A nanobody against a bacterial aspartyl-tRNA amidotransferase

The surface that this nanobody covered on its target, a bacterial aspartyl-tRNA amidotransferase, was mostly helical. It brought together helices and a short acidic loop from the first half of the chain with helices near the C-terminus.

Target sequence: MDTKTQLNNAMKDALRAKDKVAKRTLMMVRSAIQQAEKDRREELDETAVLAILQKEVKSRKETIAEAKKAGRDDLIADTEAEIAVLKSYLPEAMSAEDLRALAEEVIAEMGANSLADMGKVMKALIPRVAGGAPGGEISKVVRELLQS

Starting nanobody sequence: EVQLVESGGGVVQPGGSLRLSCAASGFTFSSYDMYWYRQAAGIERELIASISSDGITSYVDSVKGRFTISRDNSENTMYLQMNSLRAEDTGLYYCAKGNFDLTFNSNWPVEDFFVWGQGTLVTVSS

The predicted pose of the binder on its target:
């Protein structure tokens, strides 16, 4: 079952269970997916849906950093609960070592050896990371490996 | 709407220098990695330099030591200082904004990973 279908089913379950945090979180993700599909006039595939989930986690981590500066413990707790919901649809985050190893494998498979190959490497690597890291983290690793 | 406008191209003799600028608007410039590509006649666009949002630079070997990428986040502008220019540096130079943290369906071409400017022409000839 793909992640978009899982999210739709989870939304129905959250409504039945009256789970306020899950409902709010899943509504925001569903809205983000629908907007992206409208803007691009096509359905998103699994890779794109996982990227949206990663973006939503990143946004909430930024909220937590700001809330810590303001001493807003209630906002921190609420936002951490939302992150937990989002992460339940993502694989466990890849370690820096595992991400680097996968990037090295893809680079070797493609015979990539320079910065000029970055776009091709990213296109091949992102689906294989499969939501285990945000795109900005992936691109940083690839750039470092192609520079060395 | 994201807009990237390159400037600073022109005709220069071998060994000369040019400074390209890319004026950016329509997004939070300081949050994004930025890129310079070039395209010689009959060849696909090639990435030649990148600068991360936090200022880490990378170059292809053919320009390393001769070109310097930089950014001024307060002016939403990226630069490419090109020194010791050679005839093979002739081409159309493109500014690009990376979109790696946006959604990418797996069948999209590599060019969709970037937003592009319209390019500025550099001609190195005697």
């Amino acid at each position: 079952m793909d992640t978009k279908t899982q999210l739709n089913n989870a939304m129905k379950d959250a409504l039945r269970a009256k789970d306020k945090v899950a409902k709010r979180t899943l509504m925001m993700v569903r809205s983000a997916i629908q907007q992206a599909e409208k803007d691009r006039r096509e359905e998103l595939d699994e890779t794109a849906v996982l990227a949206i989930l990663q973006k939503e986690v990143k946004s909430r981590k930024e909220t937590i950093a700001e809330a810590k500066k303001a001493g807003r413990d209630d906002l921190i707790a609420d936002t951490e609960a939302e992150i937990a919901v989002l992460k339940s649809y993502l694989p466990e985050a890849m370690s820096a070592e595992d991400l680097r190893a996968l990037a090295e494998e893809v680079i070797a498979e493609m015979g990539a050896n320079s910065l000029a190959d970055m776009g091709k490497v990213m296109k091949a690597l992102i689906p294989r990371v499969a939501g285990g890291a945000p795109g900005g983290e992936i691109s940083k690793v690839v750039r470092e490996l192609l520079q060395s | 709407e994201v807009q990237l406008v390159e400037s600073g191209g022109g005709v220069v003799q071998p060994g000369g220098s040019l400074r390209l600028s890319c004026a950016a608007s329509g997004f939070t410039f300081s949050s994004y990695d930025m890129y310079w590509y070039r395209q010689a006649a009959g060849i696909e666009r090639e990435l030649i330099a990148s600068i991360s949002s936090d200022g880490i630079t990378s170059y292809v070997d053919s320009v390393k030591g001769r070109f310097t990428i930089s950014r001024d986040n307060s002016e939403n502008t990226m630069y490419l200082q090109m020194n010791s220019l050679r005839a093979e540096d002739t081409g159309l130079y493109y500014c690009a904004k990376g979109n790696f943290d946006l959604t990418f369906n797996s069948n999209w071409p590599v060019e969709d990973f970037f937003v592009w400017g319209q390019g500025t022409l550099v001609t190195v000839s005697s």

All structures and changes in binding described here were computed, and none was checked by experiment. Residues are numbered sequentially along each chain, without an antibody numbering scheme.

In the starting model, the nanobody's CDR3 reached from the target loop at E42 to D45 across to the helix carrying M118, M122 and K123. CDR1, CDR2 and framework residues sat around target L115, R143 and Q147. Each round mutated the best design so far, called the template, and was judged against it.

Round 1 tried T103Y+V110N in CDR3, a pair to think of as a predicted downgrade to binding. In the template, T103 rested against target A48 and I52, and V110 against target G119 and K120. The variant could not be placed reliably. Tyrosine may have been too bulky, or asparagine too polar, but their effects could not be separated. The starting design remained the template.

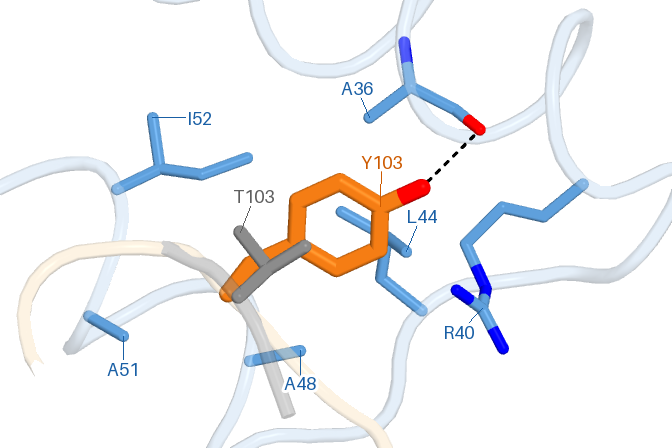
T103Y near target A48, A51 and I52, with the old side chain gray, the new one orange and target residues blue. These views use one predicted model apiece and draw its polar contacts as dashes; some don't hold up in repeat predictions, and the text doesn't count them.

In round 2, the CDR3 mutation N105Y was predicted to be strongly affinity-lowering. N105 had lain against target L44 and D45, hydrogen bonding to E42 and to the backbone of E43 and D45. A small amide suits such close work along a loop, and a tyrosine ring probably could not reproduce it, although no trustworthy pose was available to check. N105 stayed.

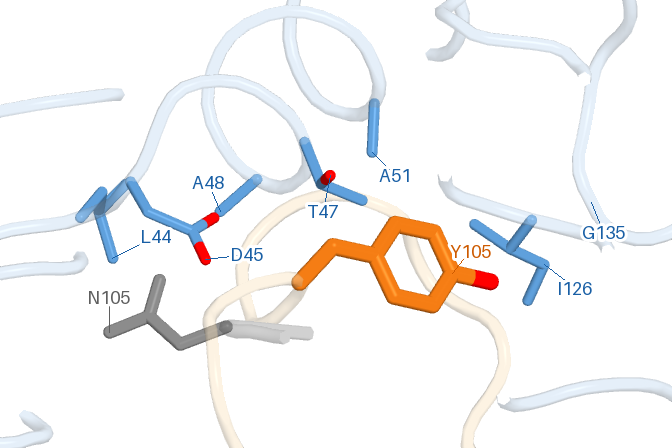
N105Y laid onto the template's pose, near target L44, D45 and T47.

Round 3 made D101S, also in CDR3, and the computed verdict was a large destabilization of binding. D101 had only grazed target K55, K58 and G136, and the variant's placement was uncertain, so direct contacts did not explain the size of the loss. Longer-range attraction between the aspartate and the two lysines may have mattered. The template was unchanged.

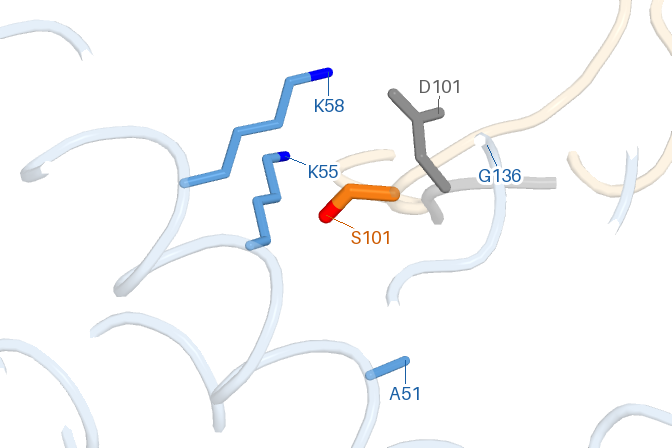
D101S laid onto the template's pose, near target K55, K58 and G136.

The T103P+F104L variant of round 4 was predicted to engage the target far more strongly than the template did. In CDR3, P103 kept threonine's contacts with target A48 and I52, while L104 gave up phenylalanine's contact with target I126 and only brushed D45, T47 and A48. Elsewhere, binder L102, S106 and F114 gained contacts with target K55, P127 and G119, respectively. Binder Y35 left target M118, F113 left target M122, and N105 lost its hydrogen bond to target E42.

Proline restricts the backbone and may have favored a loop shape that fitted better, but neither mutation was tested alone, so the credit belonged to the pair. This variant became the template.

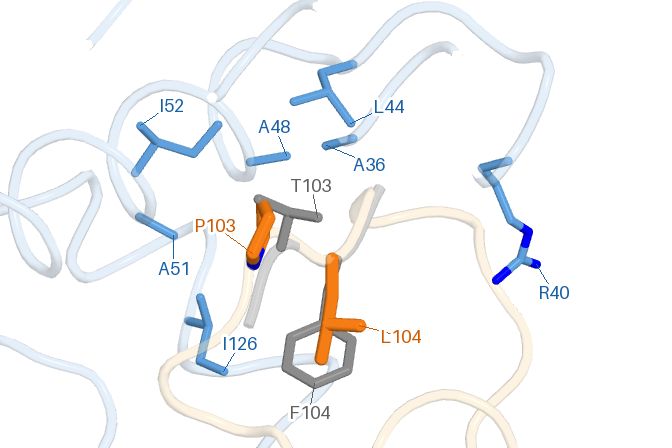
T103P+F104L, with target A48, I52 and I126 among the surrounding residues.

Round 5 combined S50R in CDR2 with D101H in CDR3, which amounted to a large predicted downgrade. In the new template, S50 touched target L115, and D101 formed a salt bridge with target K58. No dependable pose emerged for the variant. Given round 3, losing the acid could have been enough to explain the result, leaving arginine's effect unknown. Neither mutation was kept.

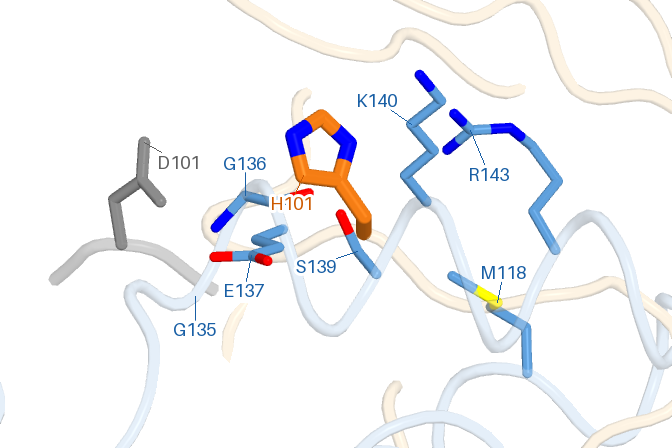
D101H laid onto the template's pose, near target G135, G136 and S139.

In round 6, the CDR2 variant S58L was classed as affinity-preserving in the prediction. Serine had touched target L115 and Q147 and hydrogen bonded to the latter. Leucine lost that bond but kept both contacts and reached target R143, which also gained hydrogen bonds from binder S50 and the backbone of I56. The gains and losses may have cancelled, and the template retained serine.

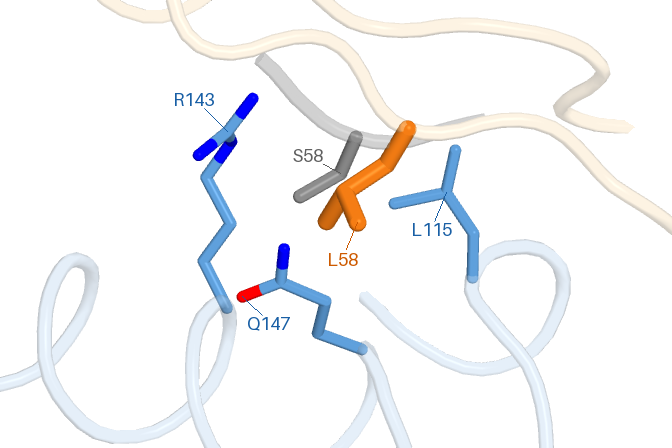
S58L beside target L115, R143 and Q147.

For round 7, D33E+F100V, the predicted verdict was strongly destabilizing for binding. D33 in CDR1 had made a salt bridge with target R143, while F100 in CDR3 had nestled against target M118, M122 and S139. The variant had no reliable placement. Glutamate keeps the charge but extends its reach, and valine covers much less surface than phenylalanine, so either could have spoiled the fit. Both were dropped.

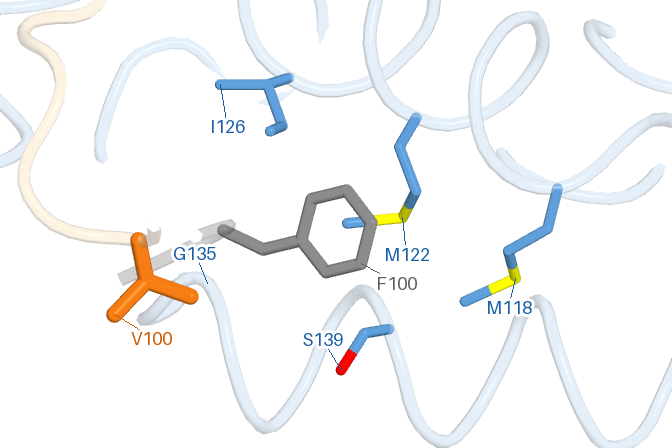
F100V laid onto the template's pose, near target M118, M122 and S139.

The P109W+F113K variant of round 8 was expected to engage the target far less strongly than the template. Both CDR3 positions had met target K123, P109 lightly and F113 more fully. The new arrangement could not be modelled with confidence. A lysine facing K123 might have been repelled, and exchanging proline for bulky tryptophan might have reshaped the loop. The template stood.

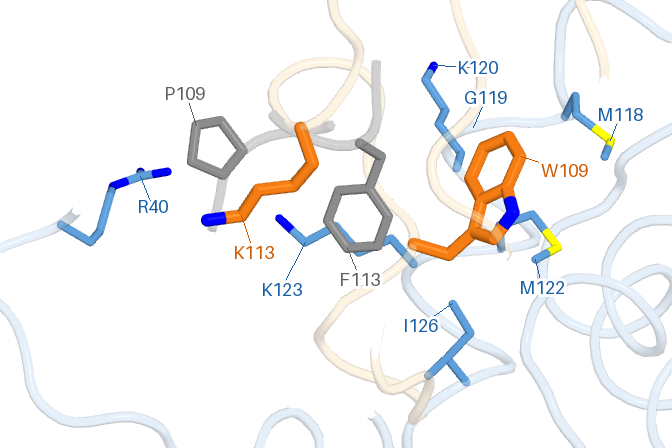
P109W+F113K laid onto the template's pose, near target G119, M122 and K123.

Round 9 tried D101G, best thought of as a large downgrade to predicted binding. Glycine removed the carboxylate that paired with target K58, and the variant lacked a convincing pose. Added flexibility in CDR3 could have contributed, but serine, histidine and glycine all lacked the negative charge, making its loss the simplest shared explanation. D101 was retained.

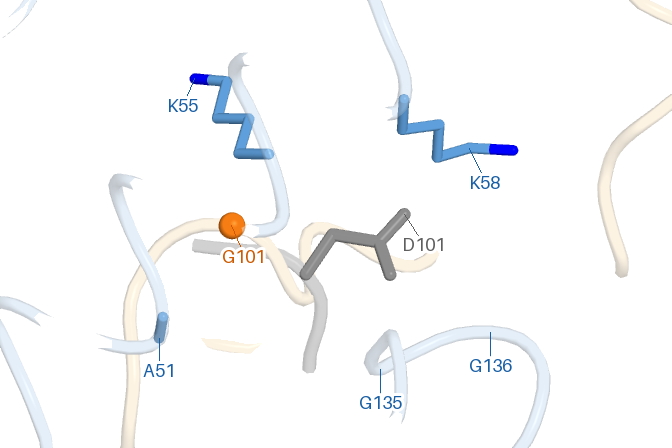
D101G beside target K55, K58, G135 and G136.

In round 10, F113V was computed to be affinity-lowering. The phenylalanine in CDR3 had leaned on target K123, whereas valine only skimmed G119 and K123. Binder D101 gained a contact with target K55, but S106 lost its contact with target P127. A lysine's hydrocarbon stem offers a surface for an aromatic ring, and valine was probably too short to use it well. The mutation was not kept.

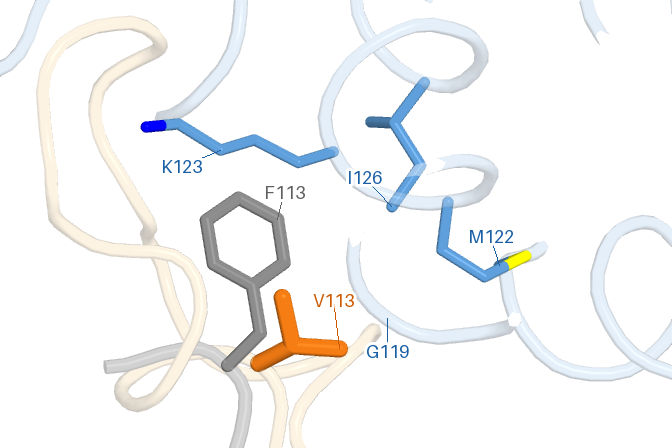
F113V beside target G119, M122, K123 and I126.

Round 11 paired D33H in CDR1 with P109Q in CDR3, and the verdict was a large loss of predicted binding. Histidine removed the acid facing target R143, and glutamine replaced a proline that had scarcely met target K123. Without a credible pose, the cause stayed open. Both positions had now changed in two unfavorable pairs each, but never alone. The template again stayed as it was.

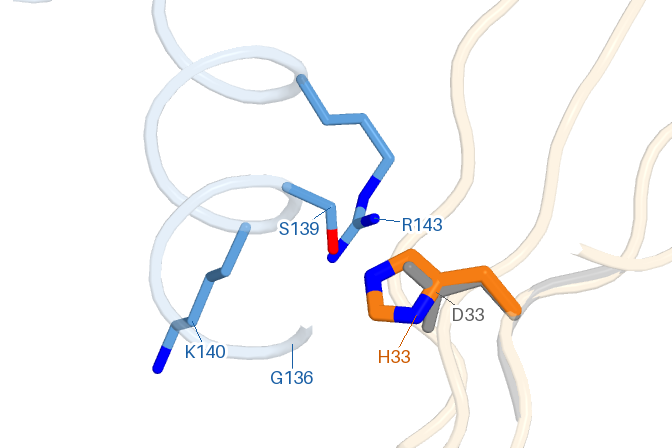
D33H laid onto the template's pose, near target S139, K140 and R143.

The Y59W variant of round 12 was predicted to engage the target about as strongly as the template. Either ring at this CDR2 position made only glancing contact with target L115, which suggested that the larger one found little extra surface to cover. Binder D101 gained a hydrogen bond to the backbone of target G135, without evident benefit. Tyrosine stayed.

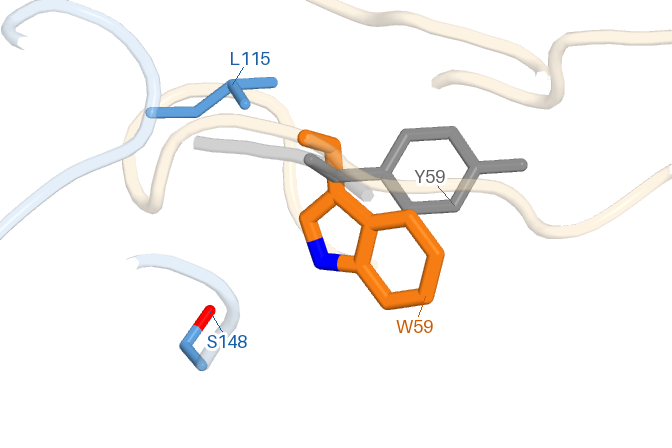
Y59W beside target L115 and S148.

Round 13 tried S50F in CDR2, a change to think of as a large predicted upgrade. Serine had touched target L115, while phenylalanine lay against both L115 and R143. An aromatic ring suits both a nonpolar leucine and the flat end of an arginine. That packing apparently outweighed the contacts lost by binder L47, S58 and V60 with target M118, L115 and A116, respectively. S50F joined the template.

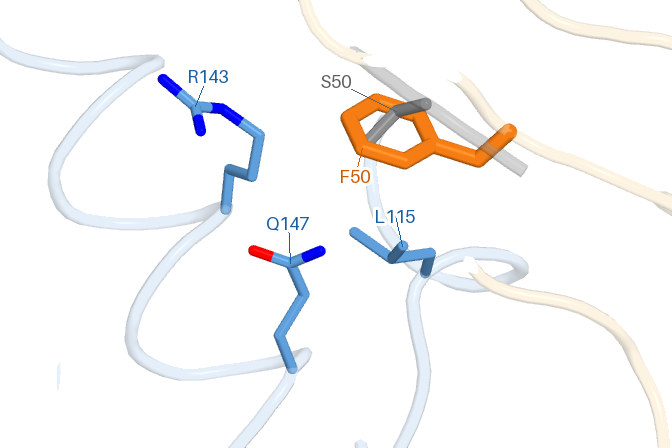
S50F beside target L115, R143 and Q147.

In round 14, the CDR3 variant L102E was predicted to be affinity-enhancing. Leucine had hardly reached target A51 and K55, but glutamate formed a salt bridge with K55. The bridge between binder D101 and target K58, seen in an earlier template, also reappeared. Two adjacent acids now met two lysines on the same face of a helix, a charge match that plausibly explained the gain. L102E was carried forward.

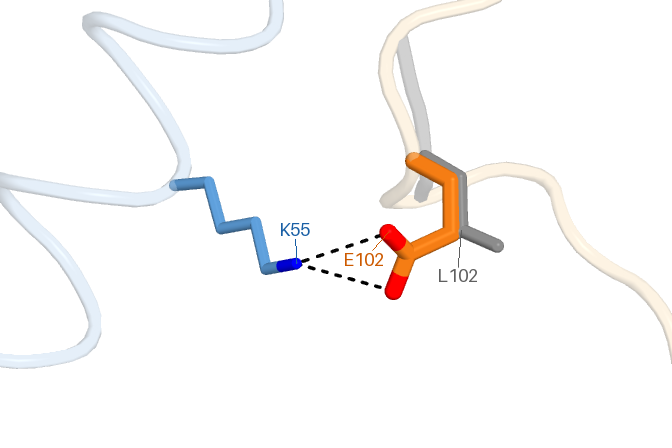
L102E beside target K55.

Round 15 made D112E in CDR3, and the computed verdict was neutral for binding. Aspartate and glutamate each formed a salt bridge with target R40, so the flexible arginine presumably accommodated the extra length. The template kept D112.

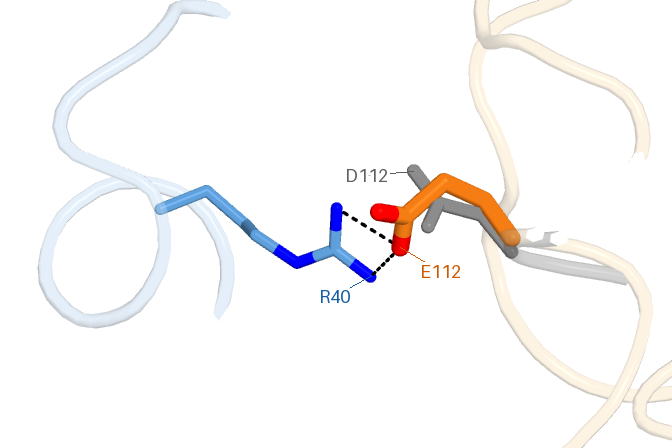
D112E beside target R40.

The best design overall carried S50F+L102E+T103P+F104L. Its predicted binding ranked far above that of the start, and its interface was modelled with confidence.

Final nanobody sequence: EVQLVESGGGVVQPGGSLRLSCAASGFTFSSYDMYWYRQAAGIERELIAFISSDGITSYVDSVKGRFTISRDNSENTMYLQMNSLRAEDTGLYYCAKGNFDEPLNSNWPVEDFFVWGQGTLVTVSS

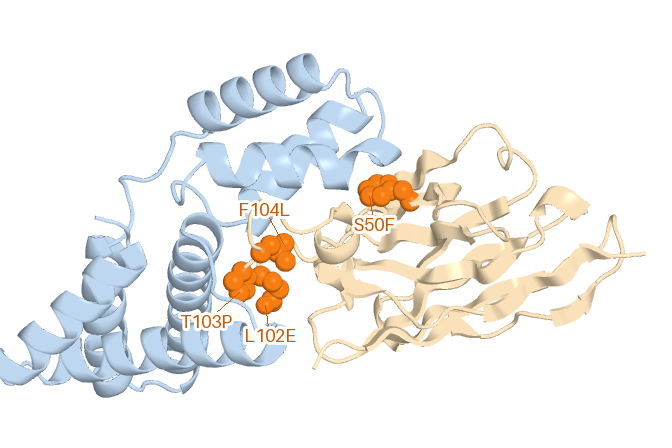
The whole final complex, with the target pale blue, the binder pale orange and side chains that differ from the start as orange spheres.

Taken together, the predictions favored a binder that met this target's basic residues with acids. The clearest cases were binder D101 and E102, opposite target K58 and K55. Binder D33 paired with target R143, and either acid at binder position 112 served target R40. The predictions also favored aromatic rings at binder position 50, against target L115 and R143, and at position 113, against target K123.

Along the target's acidic loop, the favored design kept the small, hydrogen-bonding N105, supported by binder S106 and W108, which were never varied. It also placed F100 against target M118 and M122, and P103, accompanied by L104, against target A48 and I52, although the evidence for these came only from paired mutations.

The changes to avoid, according to the predictions, were removing the charge at binder position 101, putting a bulky ring at 105 and shrinking the ring at 113. Paired results also suggested caution at binder positions 33, 100, 109 and 110, while the larger side chains tried at 58 and 59 offered no predicted advantage.